The target was a YokE-like PH domain-containing protein from Kocuria, and the sequence used may represent just one domain of it.

Target sequence: MREDLTAACRPLGVIQRVVLREQLRRAEVLLDPAETVQVLAPGWWRGRRTLVVVTTSRLLLVRRELGCSTRDQVTYPLRGIGTLRVQACPPEGVRFRVSVGLDLEEFSVTRHVGLVEHALRGARS

The binder was a nanobody of 115 residues, starting from: QVQLQESGGGLVQAGGSLRLSCAVSGINARTVSLYWYRQAPGKQRELVAIISLVGDIFYADSAKGRFTISRDNTKNTVYLQMDNLKPEDTAVYYCNARYQSDEYWGQGTQVTVSS

The site centred on a helical stretch of the target, running from V113, G114 and L115 into the more polar E117, H118, R121 and R124, with strand residues such as A88 and V94 alongside. Numbering is sequential along each chain and follows no antibody scheme. All structures and binding changes described here were computed by a model, not measured.

In the starting complex, the binder's CDR1 hydrogen-bonded to target E117 through S33 and Y35, while framework residues Y37 and L47 lay against target H118. CDR2 covered the nonpolar end of the helix and the neighbouring strands, and CDR3 faced target R121. This design was the first baseline, and a variant replaced the baseline only if it was predicted to be better.

## Variant 1: S52→H and F58→W

The variant with S52→H and F58→W was predicted to engage the target far less strongly than the baseline did. In CDR2, S52 had rested against target V113 and F58 against target L115, but with both enlarged the binder could not be placed reliably. Crowding is a plausible cause, though either mutation could have been responsible. Neither was kept.

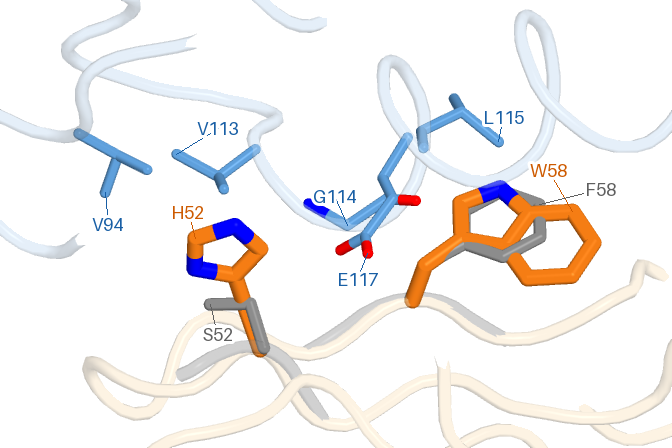
S52→H and F58→W are laid onto the earlier pose near target V113 and L115, with old side chains gray, new ones orange and target residues blue. These views use one predicted model apiece and draw its polar contacts as dashes; a bond that most other predictions lack is treated as absent in the text.

## Variant 2: F58→Y

For F58→Y, predicted binding was essentially flat. Tyrosine lay against target L115 as phenylalanine had, and its hydroxyl found no new partner, so it apparently added nothing at this CDR2 position. The baseline kept F58.

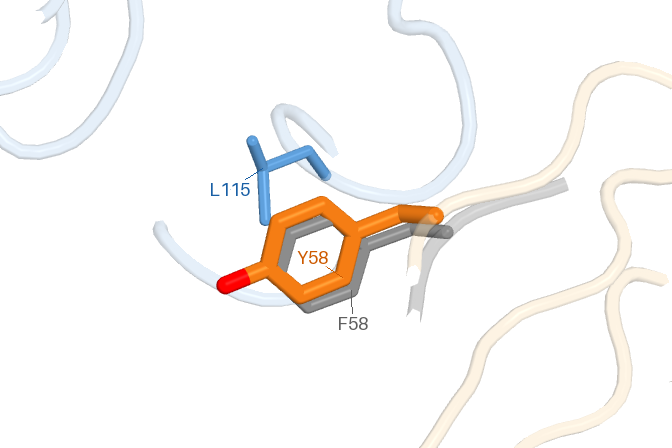
F58→Y is shown beside target L115.

## Variant 3: S33→N

In the S33→N variant, modelled recognition of the target was better. This CDR1 position hydrogen-bonded to target E117 both before and after, while in CDR2, L53 lost contact with target V86 and V54 with target V113. The longer amide may have met the carboxylate at a better angle, but the contacts alone did not explain the gain. N33 entered the baseline.

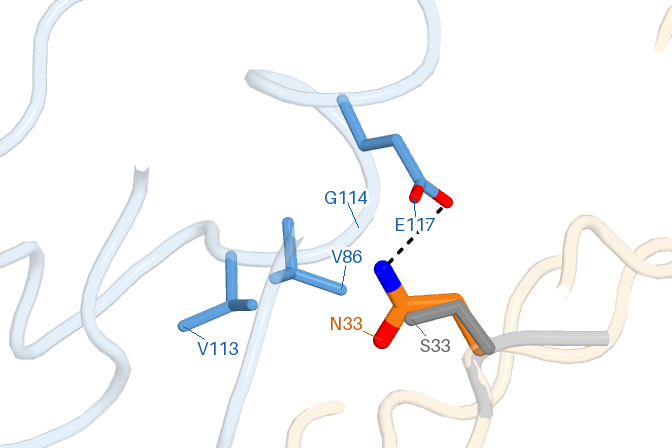
S33→N is shown with target V86, V113, G114 and E117.

## Variant 4: N33→R and D56→E

The computed outcome of N33→R with D56→E was a large loss of engagement. N33 had bonded to target E117, and D56 in CDR2 by now only grazed target R111, H112 and V113. The variant gave no trustworthy pose. Arginine looks attractive opposite a glutamate, yet it may have been too long for the space, although the pair did not separate its effect from that of E56. Both were dropped.

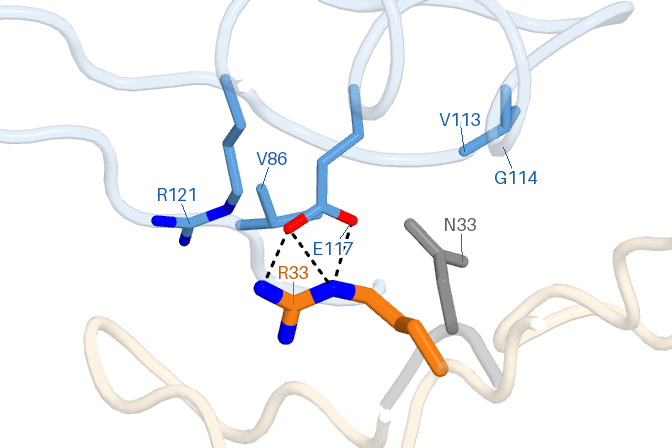
N33→R is shown with target G114, E117 and R121.

## Variant 5: F58→S and S101→D

The model suggested that F58→S with S101→D left recognition about the same. Serine at 58 still touched target L115. In CDR3, S101 had only brushed target T83 and R85, whereas aspartate sat against T83 and formed a salt bridge with R85. Binder D56 also gained contact with target R111. The salt bridge may have offset the missing ring, or neither may have mattered much. The baseline stood.

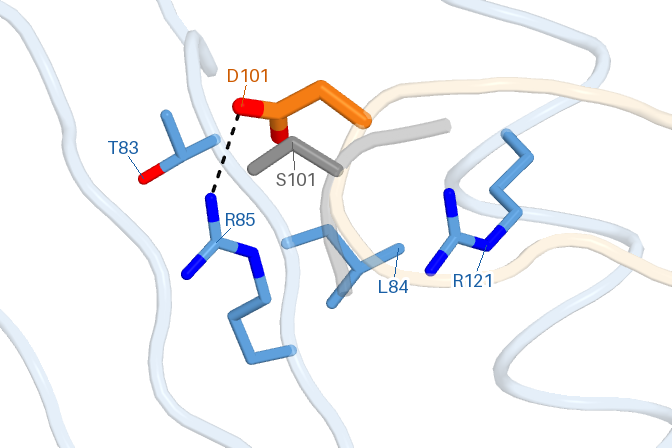
S101→D is shown with target T83, L84 and R85.

## Variant 6: N33→S and L53→S

With N33→S and L53→S applied, binding was expected to fall sharply. The first mutation undid the earlier gain opposite target E117, and the second removed a CDR2 leucine that had covered target Q87, A88 and V94. No dependable pose emerged. Since the starting design had docked with serine at 33, losing the leucine's nonpolar contact probably added to the damage. Neither mutation was retained.

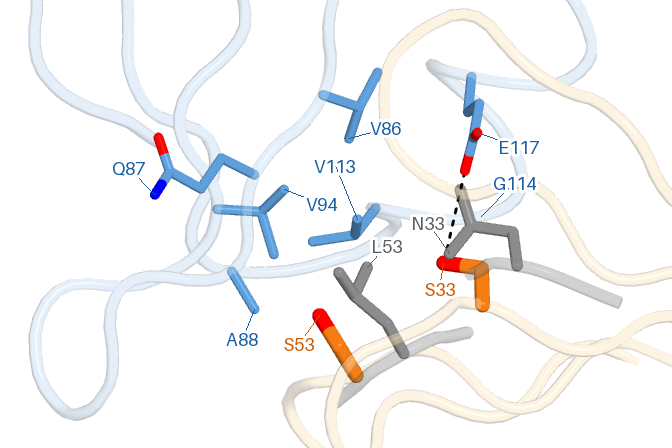
N33→S and L53→S are shown with target Q87, A88, V94 and E117.

## Variant 7: R98→K and Q100→F

The variant with R98→K and Q100→F engaged the target much less strongly than the baseline in the prediction. In CDR3, R98 had lain against target E117 and R121, close to the latter's like charge. Lysine kept those neighbours and was still positive. Q100 had skimmed target R85, and phenylalanine made only glancing contact with target L84 and R121. These modest changes did not account for so large a drop, and the variant was discarded.

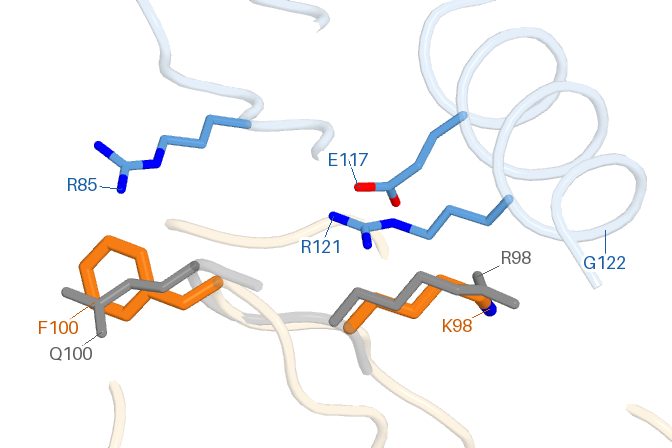
R98→K and Q100→F are shown with target R85, E117 and R121.

## Variant 8: R98→F and E103→D

For R98→F with E103→D, predicted binding was up. Phenylalanine removed the positive charge beside target R121 and spread across target L84, E117, R121 and R124, whose aliphatic portions can support a ring. Further along CDR3, E103 had no stable partner in this baseline, whereas aspartate formed a salt bridge with target R121.

Binder S101 also gained hydrogen bonds to target R124 and a main-chain pairing with target L84. Better charge balance and packing probably helped the loop settle, but neither mutation could be credited alone. Both joined the baseline.

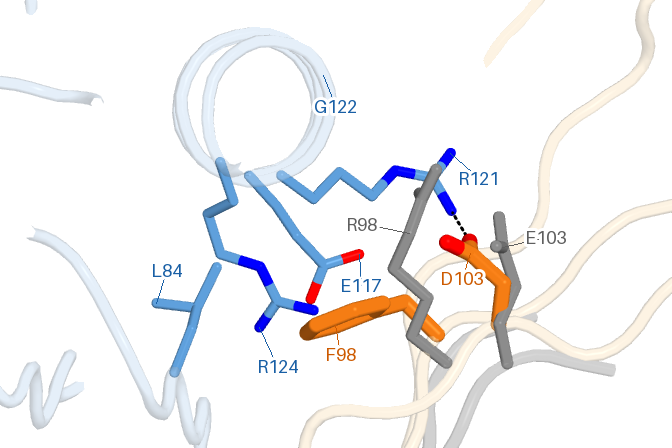
R98→F and E103→D are shown with target L84, E117, R121 and R124.

## Variant 9: V54→I and D56→E

In the variant with V54→I and D56→E, computed recognition was better. V54 had touched target V94, and isoleucine leaned on target V113 instead. D56 had hovered at the edge of target T110 to V113, while glutamate lay along R111 and H112 and hydrogen-bonded to the backbone of H112 and V113. Binder S52 lost contact with target V113, and L53 with target Q87.

The extra methylene plausibly brought the carboxylate within reach of the start of the helix, where free backbone amides suit an acid, although the isoleucine may also have contributed. Both CDR2 mutations were carried forward.

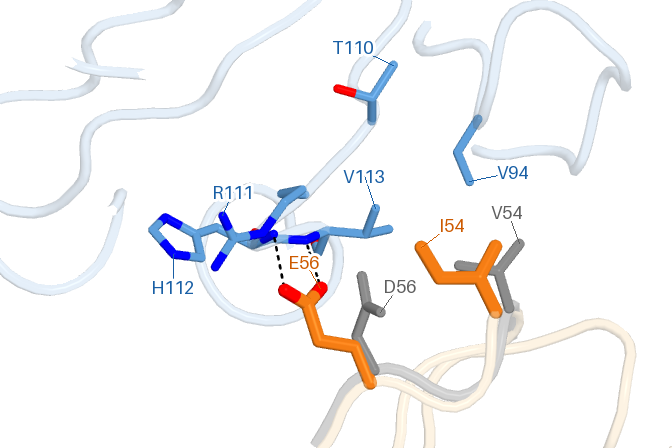
V54→I and D56→E are shown with target V94, R111, H112 and V113.

## Variant 10: Y35→F and S101→F

The predicted outcome of Y35→F with S101→F was a heavy loss. Binder Y35 had hydrogen-bonded to target E117 and the G114 backbone while lying across E117, H118 and R121. Without the hydroxyl, only the packing against E117 and H118 remained. Phenylalanine at 101 touched target T83 and R85 but gave up the serine residue's bonds to L84 and R124.

Elsewhere, binder Y37 lost its hydrogen bond to target R121, E56 its packing against H112, and F98 its contact with E117. Either mutation could have loosened the interface, and neither was adopted.

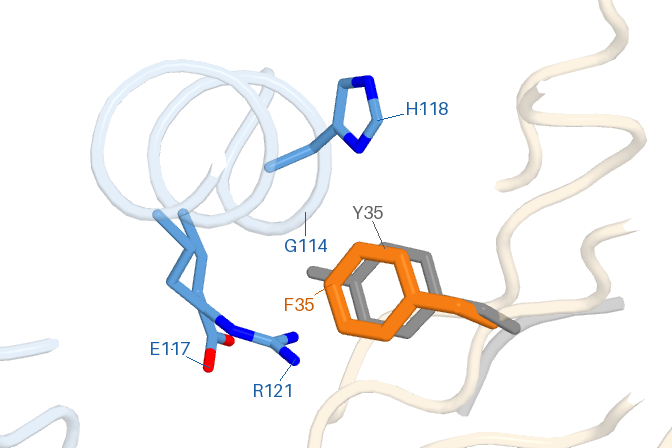
Y35→F is shown with target G114, E117, H118 and R121.

## Variant 11: F98→E

The model suggested that F98→E hindered recognition. Glutamate formed salt bridges with target R121 and R124 but abandoned the ring's contacts with target L84 and E117. Binder Y37 lost its bond to target R121, though Y35 gained one to the H118 backbone and L53 regained Q87. Nonpolar coverage seemed to be worth more here than charge pairing, perhaps because a carboxylate is costly to desolvate near target E117. F98 stayed.

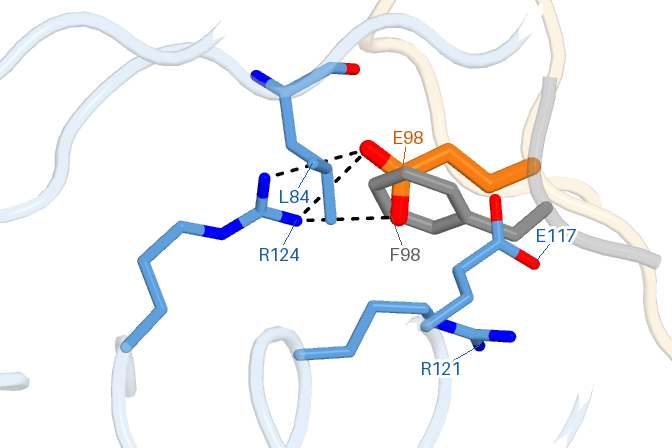
F98→E is shown with target L84, E117, R121 and R124.

## Variant 12: F58→Y and F98→M

With F58→Y and F98→M applied, binding was expected to stay roughly level. Tyrosine again rested on target L115. Methionine kept the ring's contacts with target L84, E117 and R121 but missed R124, and binder I54 picked up target V94. A flexible nonpolar side chain thus appeared able to stand in for the ring at 98. The baseline was unchanged.

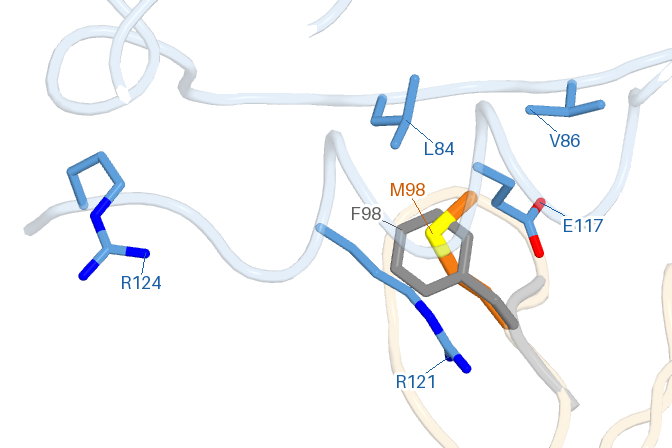
F98→M is shown with target L84, E117, R121 and R124.

## Variant 13: Y35→W and Q100→Y

The variant with Y35→W and Q100→Y was modelled as engaging the target far more weakly than the baseline. Tryptophan still touched target E117 and R121, but lost the tyrosine's hydrogen bonds and its contact with H118, and binder N33 no longer packed against E117. Tyrosine at 100 settled on target R85, which glutamine had only brushed. A poor fit of the bulky indole was a likely cause, though it was not tested alone. Both were rejected.

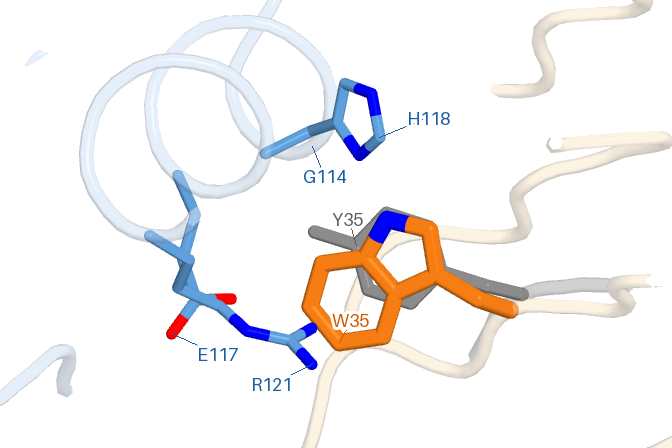
Y35→W is shown with target G114, E117, H118 and R121.

## Variant 14: N96→D and F98→D

For N96→D with F98→D, predicted binding was far down. In CDR3, N96 had hydrogen-bonded to target R121, and F98 had spanned target L84 and the helix. With aspartate at both positions, the model found no convincing placement. Despite the nearby target arginines, the acids presumably sacrificed packing and crowded negative charge near binder D103 and target E117. The baseline held.

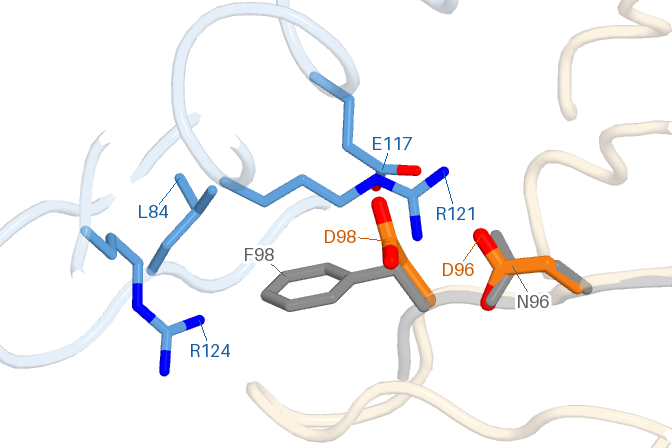
N96→D and F98→D are laid onto the earlier pose near target L84, E117, R121 and R124.

## Variant 15: Y35→D and S101→V

In the variant with Y35→D and S101→V, predicted recognition was much poorer. Y35 had bonded to target G114 and E117, and S101 to target L84 and R124, but the new pose was too uncertain to read. Aspartate would put a short acid opposite E117, and a branched valine might disturb the main-chain pairing with L84. Neither was kept.

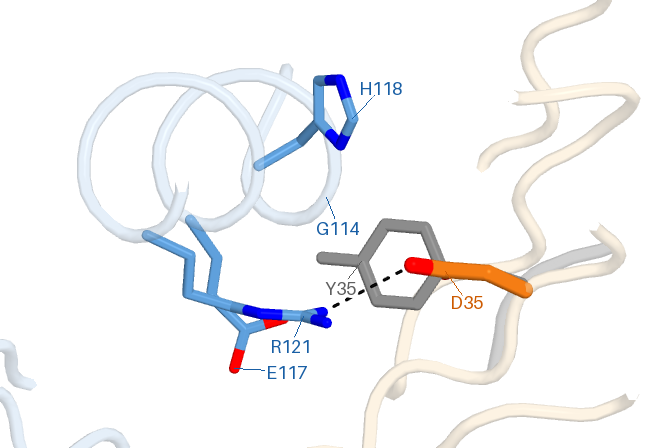
Y35→D is shown with target G114, E117, H118 and R121.

## Variant 16: Y35→I and I50→V

The modelled outcome of Y35→I with I50→V was a large loss. Isoleucine at 35 made none of the tyrosine's hydrogen bonds and scarcely reached target H118 and R121. In CDR2, shortening I50 preserved contact with target G114 but not L115, and binder Y37 lost its bond to target R121. Together the smaller side chains probably left the helix poorly covered. The baseline remained.

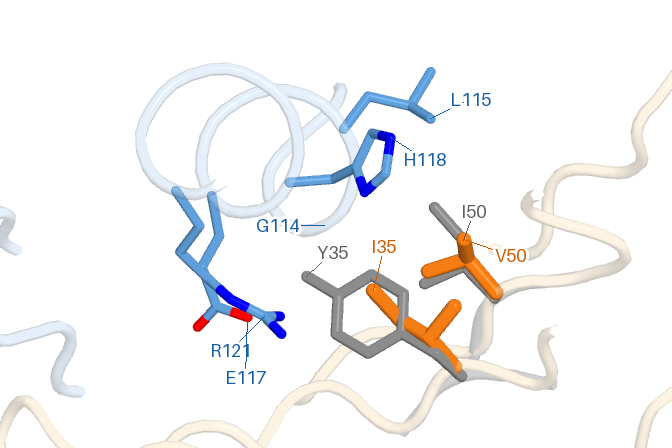
Y35→I and I50→V are shown with target G114, L115, H118 and R121.

## Variant 17: Y35→F and D103→G

The model suggested that Y35→F with D103→G hardly affected recognition. Phenylalanine stayed against target E117 and H118 without the tyrosine's hydrogen bonds, and glycine gave up the salt bridge to target R121. Binder Y37 and N96 also lost their bonds to R121, and N33 its packing against E117.

The contacts did not explain why so much loss was tolerated. The result did imply that the hydroxyl at 35 was dispensable in this setting, which cast suspicion on S101→F in variant 10. The baseline was retained.

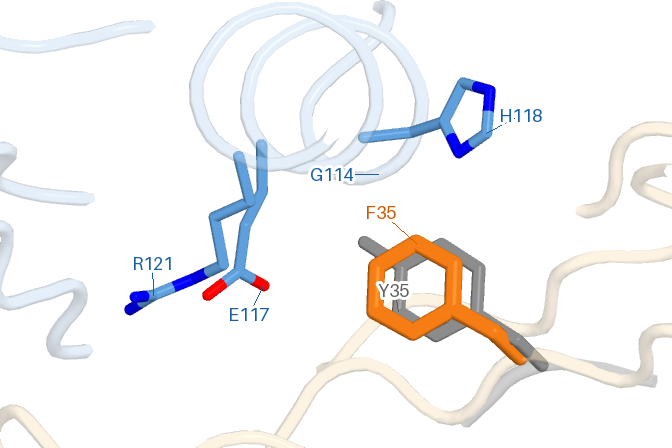
Y35→F is shown beside target G114, E117, H118 and R121.

## The final design

The best design was variant 9, which carried S33→N, V54→I, D56→E, R98→F and E103→D. It was predicted to be far better than the start, and its interface was modelled with confidence.

Final sequence: QVQLQESGGGLVQAGGSLRLSCAVSGINARTVNLYWYRQAPGKQRELVAIISLIGEIFYADSAKGRFTISRDNTKNTVYLQMDNLKPEDTAVYYCNAFYQSDDYWGQGTQVTVSS

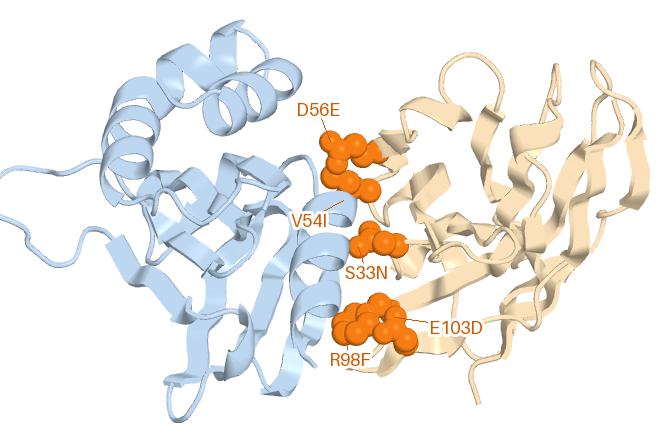
The whole final complex is shown with the target pale blue, the binder pale orange and the side chains that differ from the start as orange spheres.

## What this target wants from a binder

The predictions favored close coverage of the target helix from G114 to R121. At binder position 35 that meant tyrosine, with phenylalanine tolerated in one pairing, and at 33 it meant asparagine facing target E117. At 98 they favored a large nonpolar side chain, phenylalanine or methionine, between target L84 and the helix. Binder Y37, N96 and D103 supplied polar partners for target R121, although those bonds did not appear essential.

On the flanks, the favored design had nonpolar CDR2 residues at 50, 53 and 54, glutamate at 56 reaching the backbone of target H112 and V113, and serine at 101 pairing with the target strand at L84. Position 58 was permissive, accepting tyrosine and, in one pairing, serine.

The clearest thing to avoid was an acid at 98, however inviting the target's arginines looked. The other warnings came from paired mutations and were less certain: tryptophan, isoleucine or aspartate at 35, arginine at 33, added bulk at 52 and 58 together, serine at 53, and hydrophobic side chains at 101.